# Side-chain changes in a minibinder for a GntR family regulator

The target is a GntR family transcriptional regulator from Pseudomonadaceae.

Target sequence: MSSMREILELRLGLESQAVALAARRRTEEQLAAMRQALDDYQDALAGARSCVEADRRFHLLIAEATGNPYFGEIMRHPGDAPIPRNRIDSGERNGKELARHGYLANLEHEAILKAIRHQDPDAARAAMWSHLSNSRERFAPDE

Starting binder: GAEARARIRRLRAKIRFNESLIRRVRRWLRANAGQPDSPDSIYNRLFVLYAQALVRWYRRQVAELEAAQ

Backbone model:
């Protein structure tokens, strides 16, 4: 769908900018919350449960650390996910392939958090760009 | 059906929510027009584009559901 592709491309730019701002502006408390969200992601992955909520919380915490309230309002709004990955549960549907995508995403999440921890906006931007590009490839193979 | 009407109501609520955000962000952008290259200005311009794309997508979903009734 071309409109979904447009949404994903705009989100890629938006979240890459968000994470760069977050790396500059995050507090230690916000960093700890991001760590907890990734620990919850890893627990869900290990237990073959859905990672969707932990993934959403990680990205929401990054949006909040920007100090910009508007993106956080969209990310907190419940309902049909505008991002295809939010509709896919890694633990409920397909087994091996979805679990493998979860492990790859986990490595990408760790690279993002490392850049935020080091307060390195350029590394954070690059890590988020790579993560979202890889995520789009994994969940939207063709139109 | 009752399920389709419920989905239409939820989608219309999302449209209103995002349109409200777009108006608020555009107000911020006007108030900060003197700093167009600041990180916050760049971010908020991307936000408006993103929220507009969401509204177009939600409107398309509503139109498809209405046509199916």
């Amino acid at each position: 769908m071309s409109s979904m592709r447009e949404i994903l491309e705009l989100r890629l730019g938006l979240e890459s900018q968000a994470v760069a701002l977050a790396a500059r502006r995050r507090t230690e408390e916000q960093l700890a919350a991001m760590r907890q969200a990734l620990d919850d992601y890893q627990d869900a992955l290990a237990g073959a449960r859905s990672c969707v909520e932990a993934d959403r919380r990680f990205h929401l915490l990054i949006a909040e650390a920007t100090g910009n309230p508007y993106f956080g309002e969209i990310m907190r709004h419940p309902g049909d996910a505008p991002i295809p990955r939010n509709r896919i549960d890694s633990g409920e549907r397909n087994g091996k392939e979805l679990a493998r995508h979860g492990y790859l995403a986990n490595l990408e999440h760790e690279a993002i958090l490392k850049a935020i921890r080091h307060q390195d906006p350029d590394a954070a931007r690059a890590a988020m760009w790579s993560h979202l590009s890889n995520s789009r490839e994994r969940f939207a193979p063709d139109e | 059906g009752a399920e389709a009407r419920a989905r239409i109501r939820r989608l219309r609520a999302k449209i209103r929510f995002n349109e409200s955000l777009i108006r608020r962000v555009r107000r911020w952008l006007r108030a900060n027009a003197g700093q167009p290259d600041s990180p916050d200005s760049i971010y908020n311009r991307l936000f408006v584009l993103y929220a507009q794309a969401l509204v177009r997508w939600y409107r398309r979903q509503v139109a498809e559901l209405e046509a199916a009734q």

Every structure and binding outcome here comes from computation, not from experiment.

## Round 1: Q61K

Against the starting design, Q61K is predicted to be equivalent. Neither glutamine nor lysine at this helix 2 position keeps a contact with the target, which probably explains the tie. Elsewhere, binder Tyr58 picks up target Ala81. The starting design remains the incumbent, meaning the best so far and the base for the next mutation.

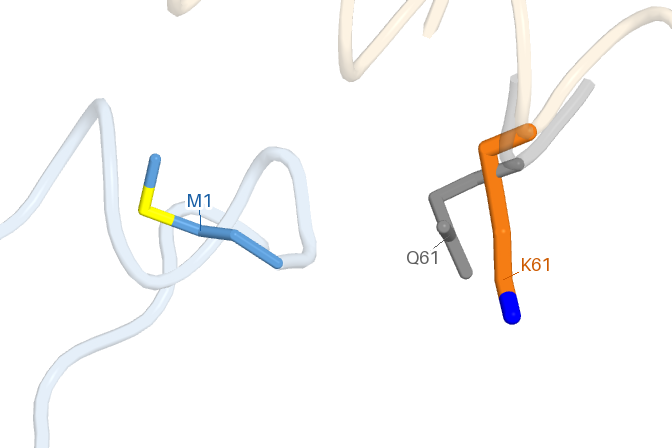
Q61K with target Met1, showing the old side chain in gray, the new one in orange and the target in blue. Here and below, any dashes link polar atoms that lie close in one sampled model; only those that persist from model to model count as bonds in the text.

## Round 2: I42S

The I42S variant is about level with the incumbent in modelled binding. On helix 2, Ile42 only grazes target Gln17, and the small, polar serine does the same, so there seems to be little packing to lose. Binder Arg7 loses its salt bridge to target Asp80 at no evident cost. Ile42 stays.

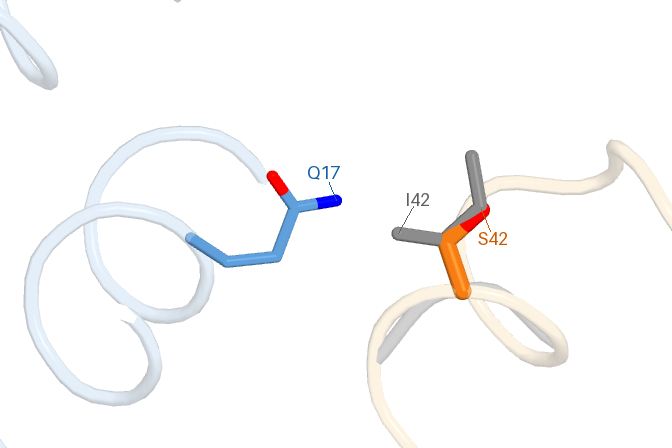
I42S with target Gln17.

## Round 3: P39Y+N44I

In the predictions, P39Y+N44I appears to compromise binding severely. Both sites are on helix 2, where Pro39 brushes target Leu21 and Arg24, while Asn44 hydrogen-bonds to target Asn68 and rests against Tyr70.

The variant cannot be placed reliably, so its contacts are unknown. Isoleucine cannot make that side-chain hydrogen bond, and tyrosine needs much more room than proline, so either could be responsible. Neither is kept.

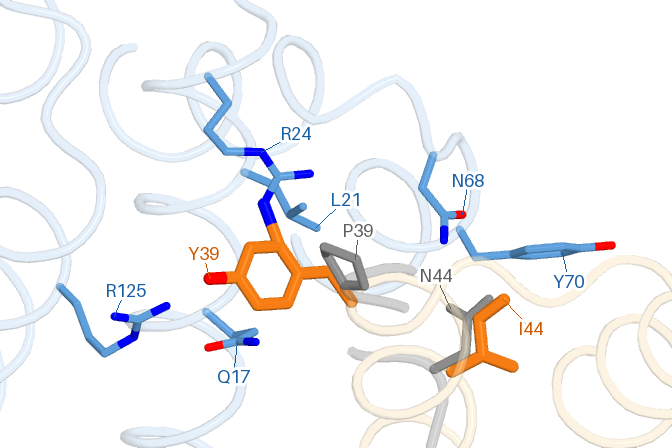
P39Y+N44I with target residues including Leu21, Arg24, Asn68 and Tyr70.

## Round 4: K14D+Y43V

Set against the incumbent, K14D+Y43V is computed to be better. On helix 1, Lys14 lies against target Gly79. Asp14 keeps that contact and adds hydrogen bonds to target His77 and the backbone of Asp80, though it sits near Asp80's like charge. On helix 2, replacing Tyr43 with valine keeps target Gln17, Leu21 and Phe71 but gives up Leu14, Ala18 and Asn68.

Binder Tyr58 also gains a hydrogen bond to the target's Asp80 backbone, while binder Tyr50 and Leu54 lose target Phe71 and Ile74, respectively. Better anchoring of the target loop or less bulk at position 43 could explain the gain. Both mutations enter the new incumbent.

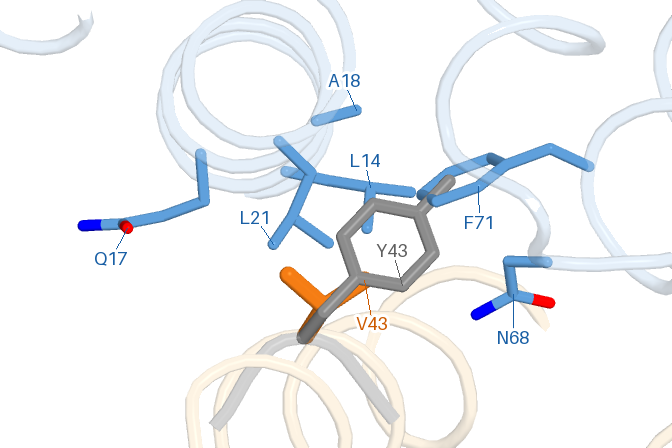
Y43V with target Leu14, Gln17, Ala18, Leu21, Asn68 and Phe71.

## Round 5: W57F

The W57F variant is expected to bind about as well as the incumbent. On helix 2, Trp57 covers target Ile7 and Pro82, and phenylalanine holds both and adds Met4. A smaller aromatic ring seems sufficient for this nonpolar patch. Binder Leu21 slips off target Glu73, and binder Tyr50 off target Ile7. Trp57 stays.

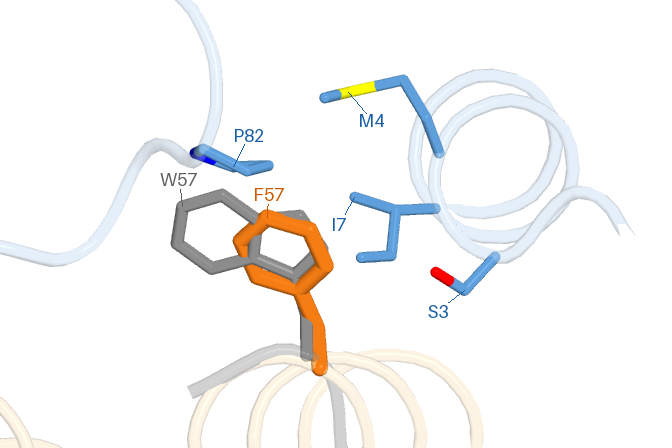
W57F with target Ser3, Met4, Ile7 and Pro82.

## Round 6: F47V

By the calculations, F47V appears to boost binding. Phe47, on helix 2, meets target Leu14, Tyr70, Phe71 and Ile74, whereas valine reaches only Leu14 and Ile74.

The gains come elsewhere: binder Arg10 forms a salt bridge with target Asp80, binder Trp28 settles on target Tyr70, and binder Asp40 hydrogen-bonds to target Asn68. Binder Asp14 also escapes the nearby charge of Asp80, although binder Phe17 and Val43 lose target Ile74 and Phe71, respectively. A compact aliphatic side chain may let the helices seat better than the ring does. F47V joins K14D+Y43V in the incumbent.

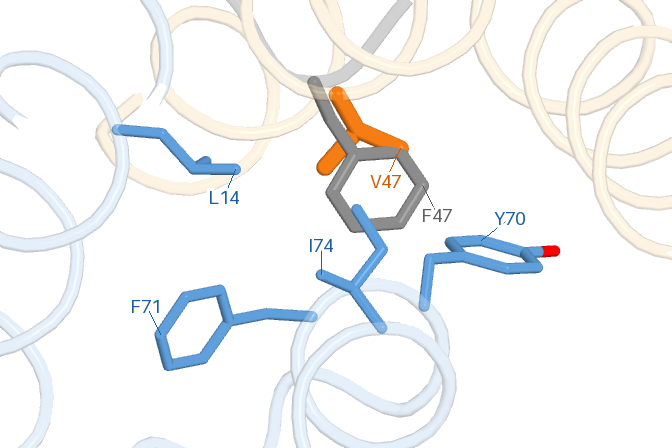
F47V with target Leu14, Tyr70, Phe71 and Ile74.

## Round 7: N44R

Compared with the incumbent, N44R is predicted to be worse. Asn44 hydrogen-bonds to target Asn68, while arginine merely leans on Asn68 and Tyr70. Binder Asp40 loses its own hydrogen bond to Asn68 too. The long side chain probably disrupts a close polar fit, and new packing by binder Val43 on target Ala18 and binder Val47 on target Phe71 does not compensate. Asn44 stays.

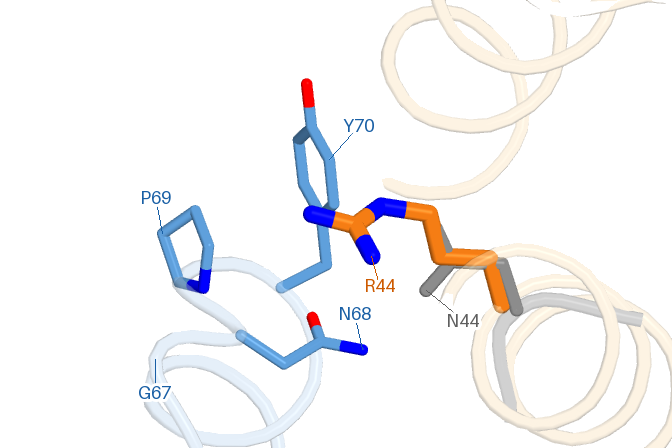
N44R with target Gly67, Asn68, Pro69 and Tyr70.

## Round 8: V47L+L54R

The V47L+L54R variant roughly matches the incumbent in computed binding. Leu47 keeps target Leu14 and Ile74 and adds Tyr70. Further along helix 2, Leu54's contact with target Ile7 gives way to Arg54 lying against Ile74 and hydrogen-bonding to the backbone of His77 and Pro78.

Binder Phe17 regains target Ile74, but binder Asp14, Asp40 and Tyr50 lose their respective hydrogen bonds to target His77, Asn68 and Arg11. Gains and losses may cancel, and the incumbent stands.

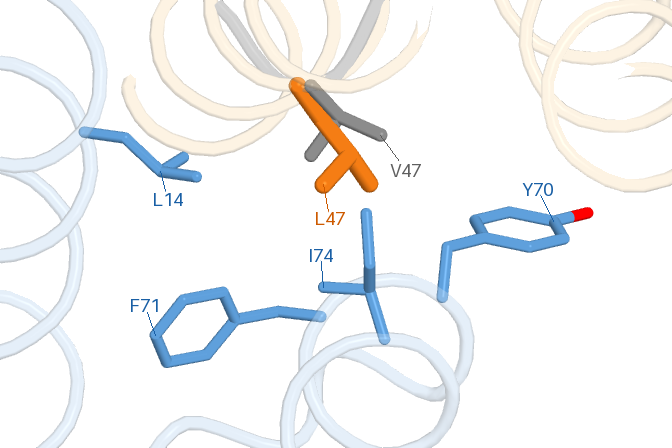
V47L with target Leu14, Tyr70, Phe71 and Ile74.

## Round 9: D14S+L54A

As modelled, D14S+L54A appears to be neutral. Serine gives up Asp14's hydrogen bonds and only skims target His77, Gly79 and Asp80. Alanine hardly reaches Leu54's partner, target Ile7, and binder Leu21 loses target Glu73. The tie suggests that Asp14's bonds are dispensable, a caution against crediting them for round 4. Neither mutation is kept.

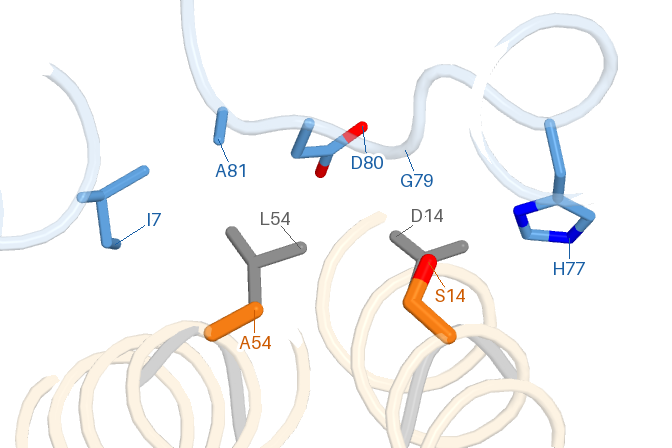
D14S+L54A with target Ile7, His77, Gly79, Asp80 and Ala81.

## Round 10: R60T

R60T versus the incumbent is a predicted tie. Arg60, late in helix 2, hydrogen-bonds to target Ser3, while the shorter threonine makes no lasting contact. Water may readily replace a bond so near the edge of the interface. Arg60 stays.

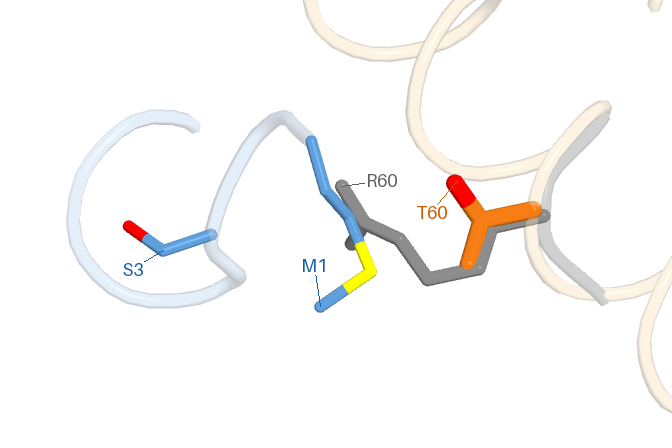
R60T with target Met1 and Ser3.

## Round 11: R24M

The R24M variant is essentially no different from the incumbent in predicted binding. Binder Arg24, on helix 1, forms a salt bridge with target Glu73, whereas uncharged methionine just brushes target Tyr70. Binder Leu21 also comes away from Glu73. The charge pair apparently contributes little, and the incumbent is unchanged.

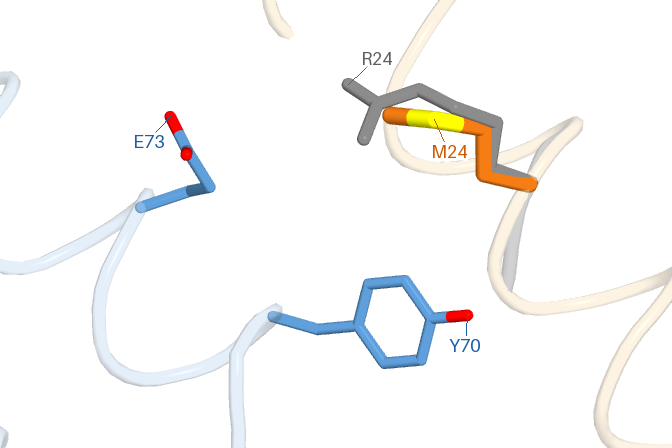
R24M with target Tyr70 and Glu73.

## Round 12: R56L

In the calculations, R56L looks neutral. On helix 2, Arg56's salt bridge with target Glu6 is replaced by a glancing leucine contact with target Ser2. Binder Arg60 gains a hydrogen bond to the Ser2 backbone, and binder Ala53 loses Glu6. The bridge may barely repay the cost of taking its charges out of water. Arg56 stays.

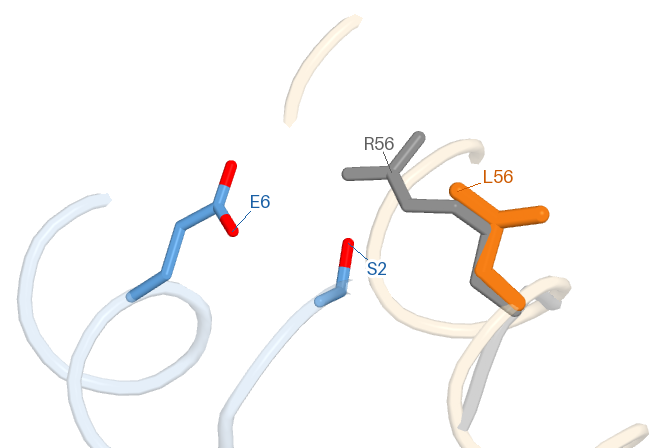
R56L with target Ser2 and Glu6.

## Round 13: W57V

Relative to the incumbent, W57V is computed to be equivalent. Trp57 now spans target Ser3, Met4, Ile7, Ala81 and Pro82, and valine keeps only Ser3 and Ile7. Binder Val47 and Ala53 lose target Ile74 and Glu6, respectively, and binder Tyr50 loses its hydrogen bond to target Arg11. The contacts do not explain why this costs so little. The incumbent stands.

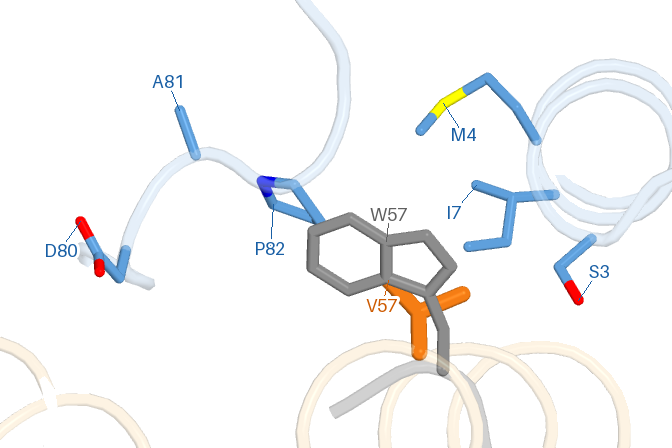
W57V with target Ser3, Met4, Ile7, Asp80, Ala81 and Pro82.

## Round 14: R56L+R60Q

The R56L+R60Q variant is expected to bind much like the incumbent. The salt bridge to target Glu6 and the hydrogen bond to target Ser3 both go. Leu56 rests on target Ser2, and Gln60 grazes target Met1 and Ser2. Binder Ala53 trades its Glu6 contact for a hydrogen bond from its backbone to Ser2. Even together, these arginines seem replaceable, but the tie leaves them in place.

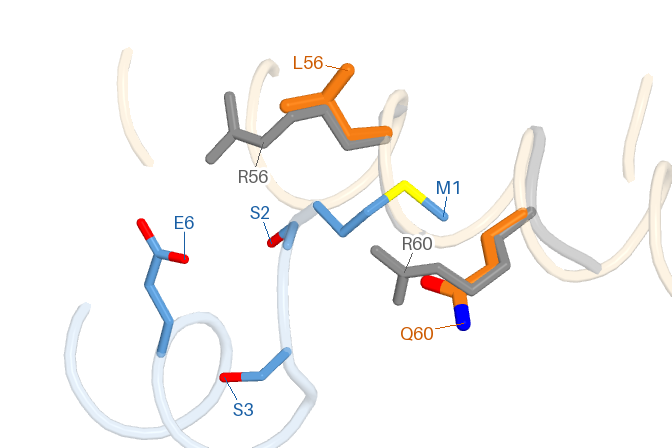
R56L+R60Q with target Met1, Ser2, Ser3 and Glu6.

## Round 15: L21W+R24W

According to the modelling, L21W+R24W appears to weaken binding greatly. On helix 1, binder Leu21 nestles against target Tyr70, Glu73 and Ile74, and binder Arg24 pairs with Glu73. No dependable bound arrangement emerges for the variant.

Since round 11 tolerates losing the salt bridge, crowding is the likelier cause, perhaps at the closely packed position 21. Neither tryptophan is tested alone, however, and both are dropped.

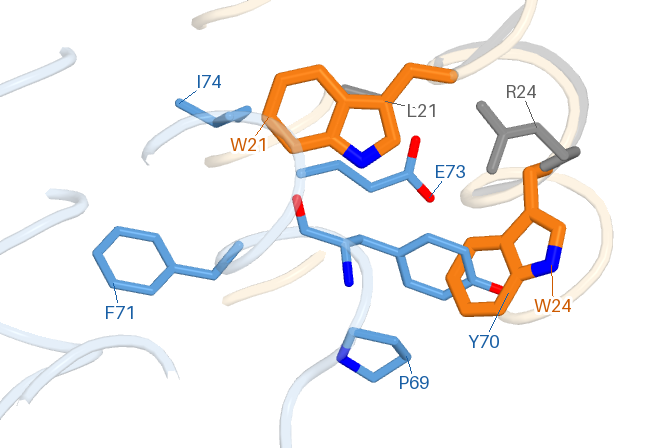
L21W+R24W laid onto the earlier design's pose, with target Pro69, Tyr70, Phe71, Glu73 and Ile74.

## Round 16: W57F

Against an incumbent that now carries Val47, W57F is predicted to be equivalent. Phenylalanine keeps target Met4, Ile7 and Pro82 while letting go of Ser3 and Ala81. All the side chains tried here touch target Ile7, so modest hydrophobic cover may be enough. Trp57 stays.

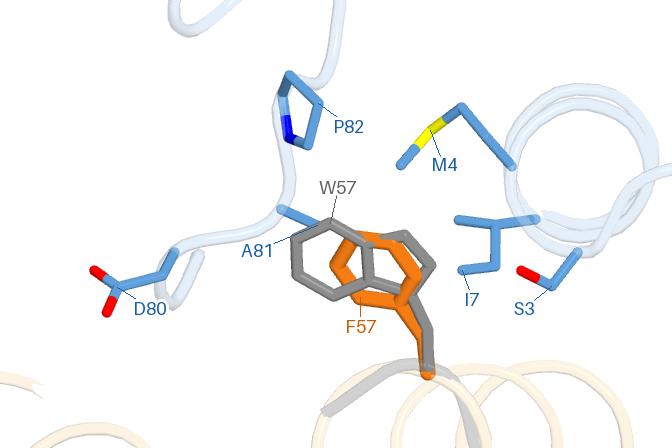
W57F with target Ser3, Met4, Ile7, Asp80, Ala81 and Pro82.

## Round 17: D40P+N44R

The D40P+N44R variant is predicted to be a far weaker binder than the incumbent. Early in helix 2, Asp40 forms a salt bridge with target Arg25, and both Asp40 and Asn44 hydrogen-bond to target Asn68. The variant's placement is too uncertain to give new contacts.

N44R alone does less harm in round 7, so proline seems to add to the damage, perhaps by removing the carboxylate or constraining the backbone. Neither mutation is kept.

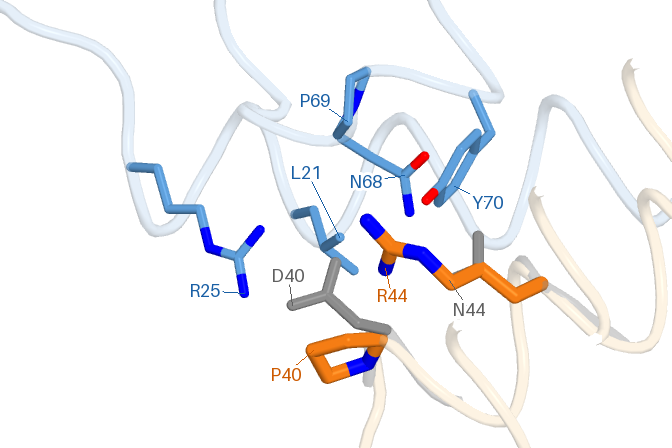
D40P+N44R laid onto the earlier design's pose, with target Leu21, Arg25, Asn68, Pro69 and Tyr70.

## Round 18: V47L+R60E

Going by the predictions, V47L+R60E appears to be neutral. Leu47 again adds target Tyr70 to Leu14 and Ile74, while Glu60 only skims target Ser3, Arg60's hydrogen-bond partner.

Binder Phe17 regains target Ile74, and binder Tyr58 swaps target Ala81 for a hydrogen bond to the Asp80 backbone. In return, binder Asp14 nears Asp80's charge, binder Tyr50 loses its bond to target Arg11, and binder Trp57 leaves target Met4. These shifts plausibly offset one another, and the incumbent stands.

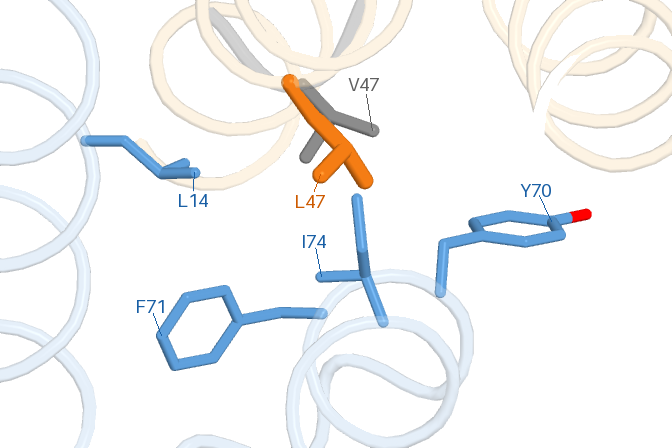
V47L with target Leu14, Tyr70, Phe71 and Ile74.

## The resulting design: K14D+Y43V+F47V

The best design in the series carries K14D+Y43V+F47V. It is predicted to bind far better than the start, with a confidently modelled interface.

Final sequence: GAEARARIRRLRADIRFNESLIRRVRRWLRANAGQPDSPDSIVNRLVVLYAQALVRWYRRQVAELEAAQ

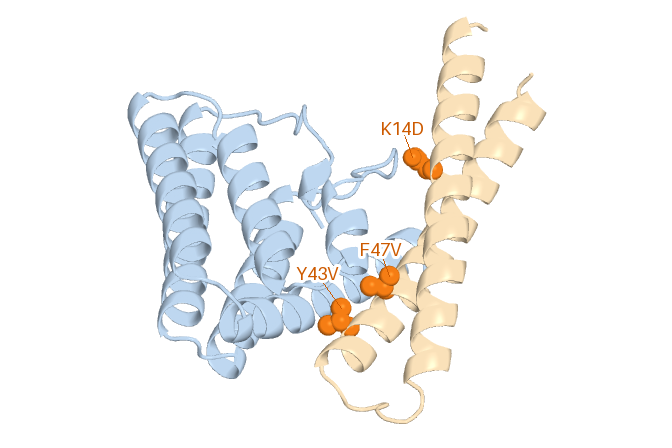
The whole final complex, with the target in pale blue, the binder in pale orange and the K14D+Y43V+F47V side chains as orange spheres.

## What this target wants from a binder

The predictions favor a hydrophobic core without excess bulk, laid over target Leu14, Tyr70 and Ile74. At binder position 47, valine beats phenylalanine, and leucine ties with valine in the pairs tested. Val43 and Asp14 are favored together, though neither is tested alone. Binder Phe17, Leu21, Val25, Trp28, Leu46 and Tyr50 supply much of the remaining modelled packing, but their individual importance is untested.

Beside that core, the predictions favor short polar side chains: binder Asp40 facing target Arg25 and Asn68, and binder Asn44 also bonding to Asn68. Elsewhere they are more permissive. Binder position 57 accepts tryptophan, phenylalanine or valine, positions 42, 54, 56, 60 and 61 tolerate the substitutions tried, and position 24 accepts methionine.

The changes to avoid, as computed, are N44R and especially the pairs P39Y+N44I, D40P+N44R and L21W+R24W. Overall, the predictions favor keeping the polar fit around target Asn68 and choosing core side chains small enough to let both helices settle.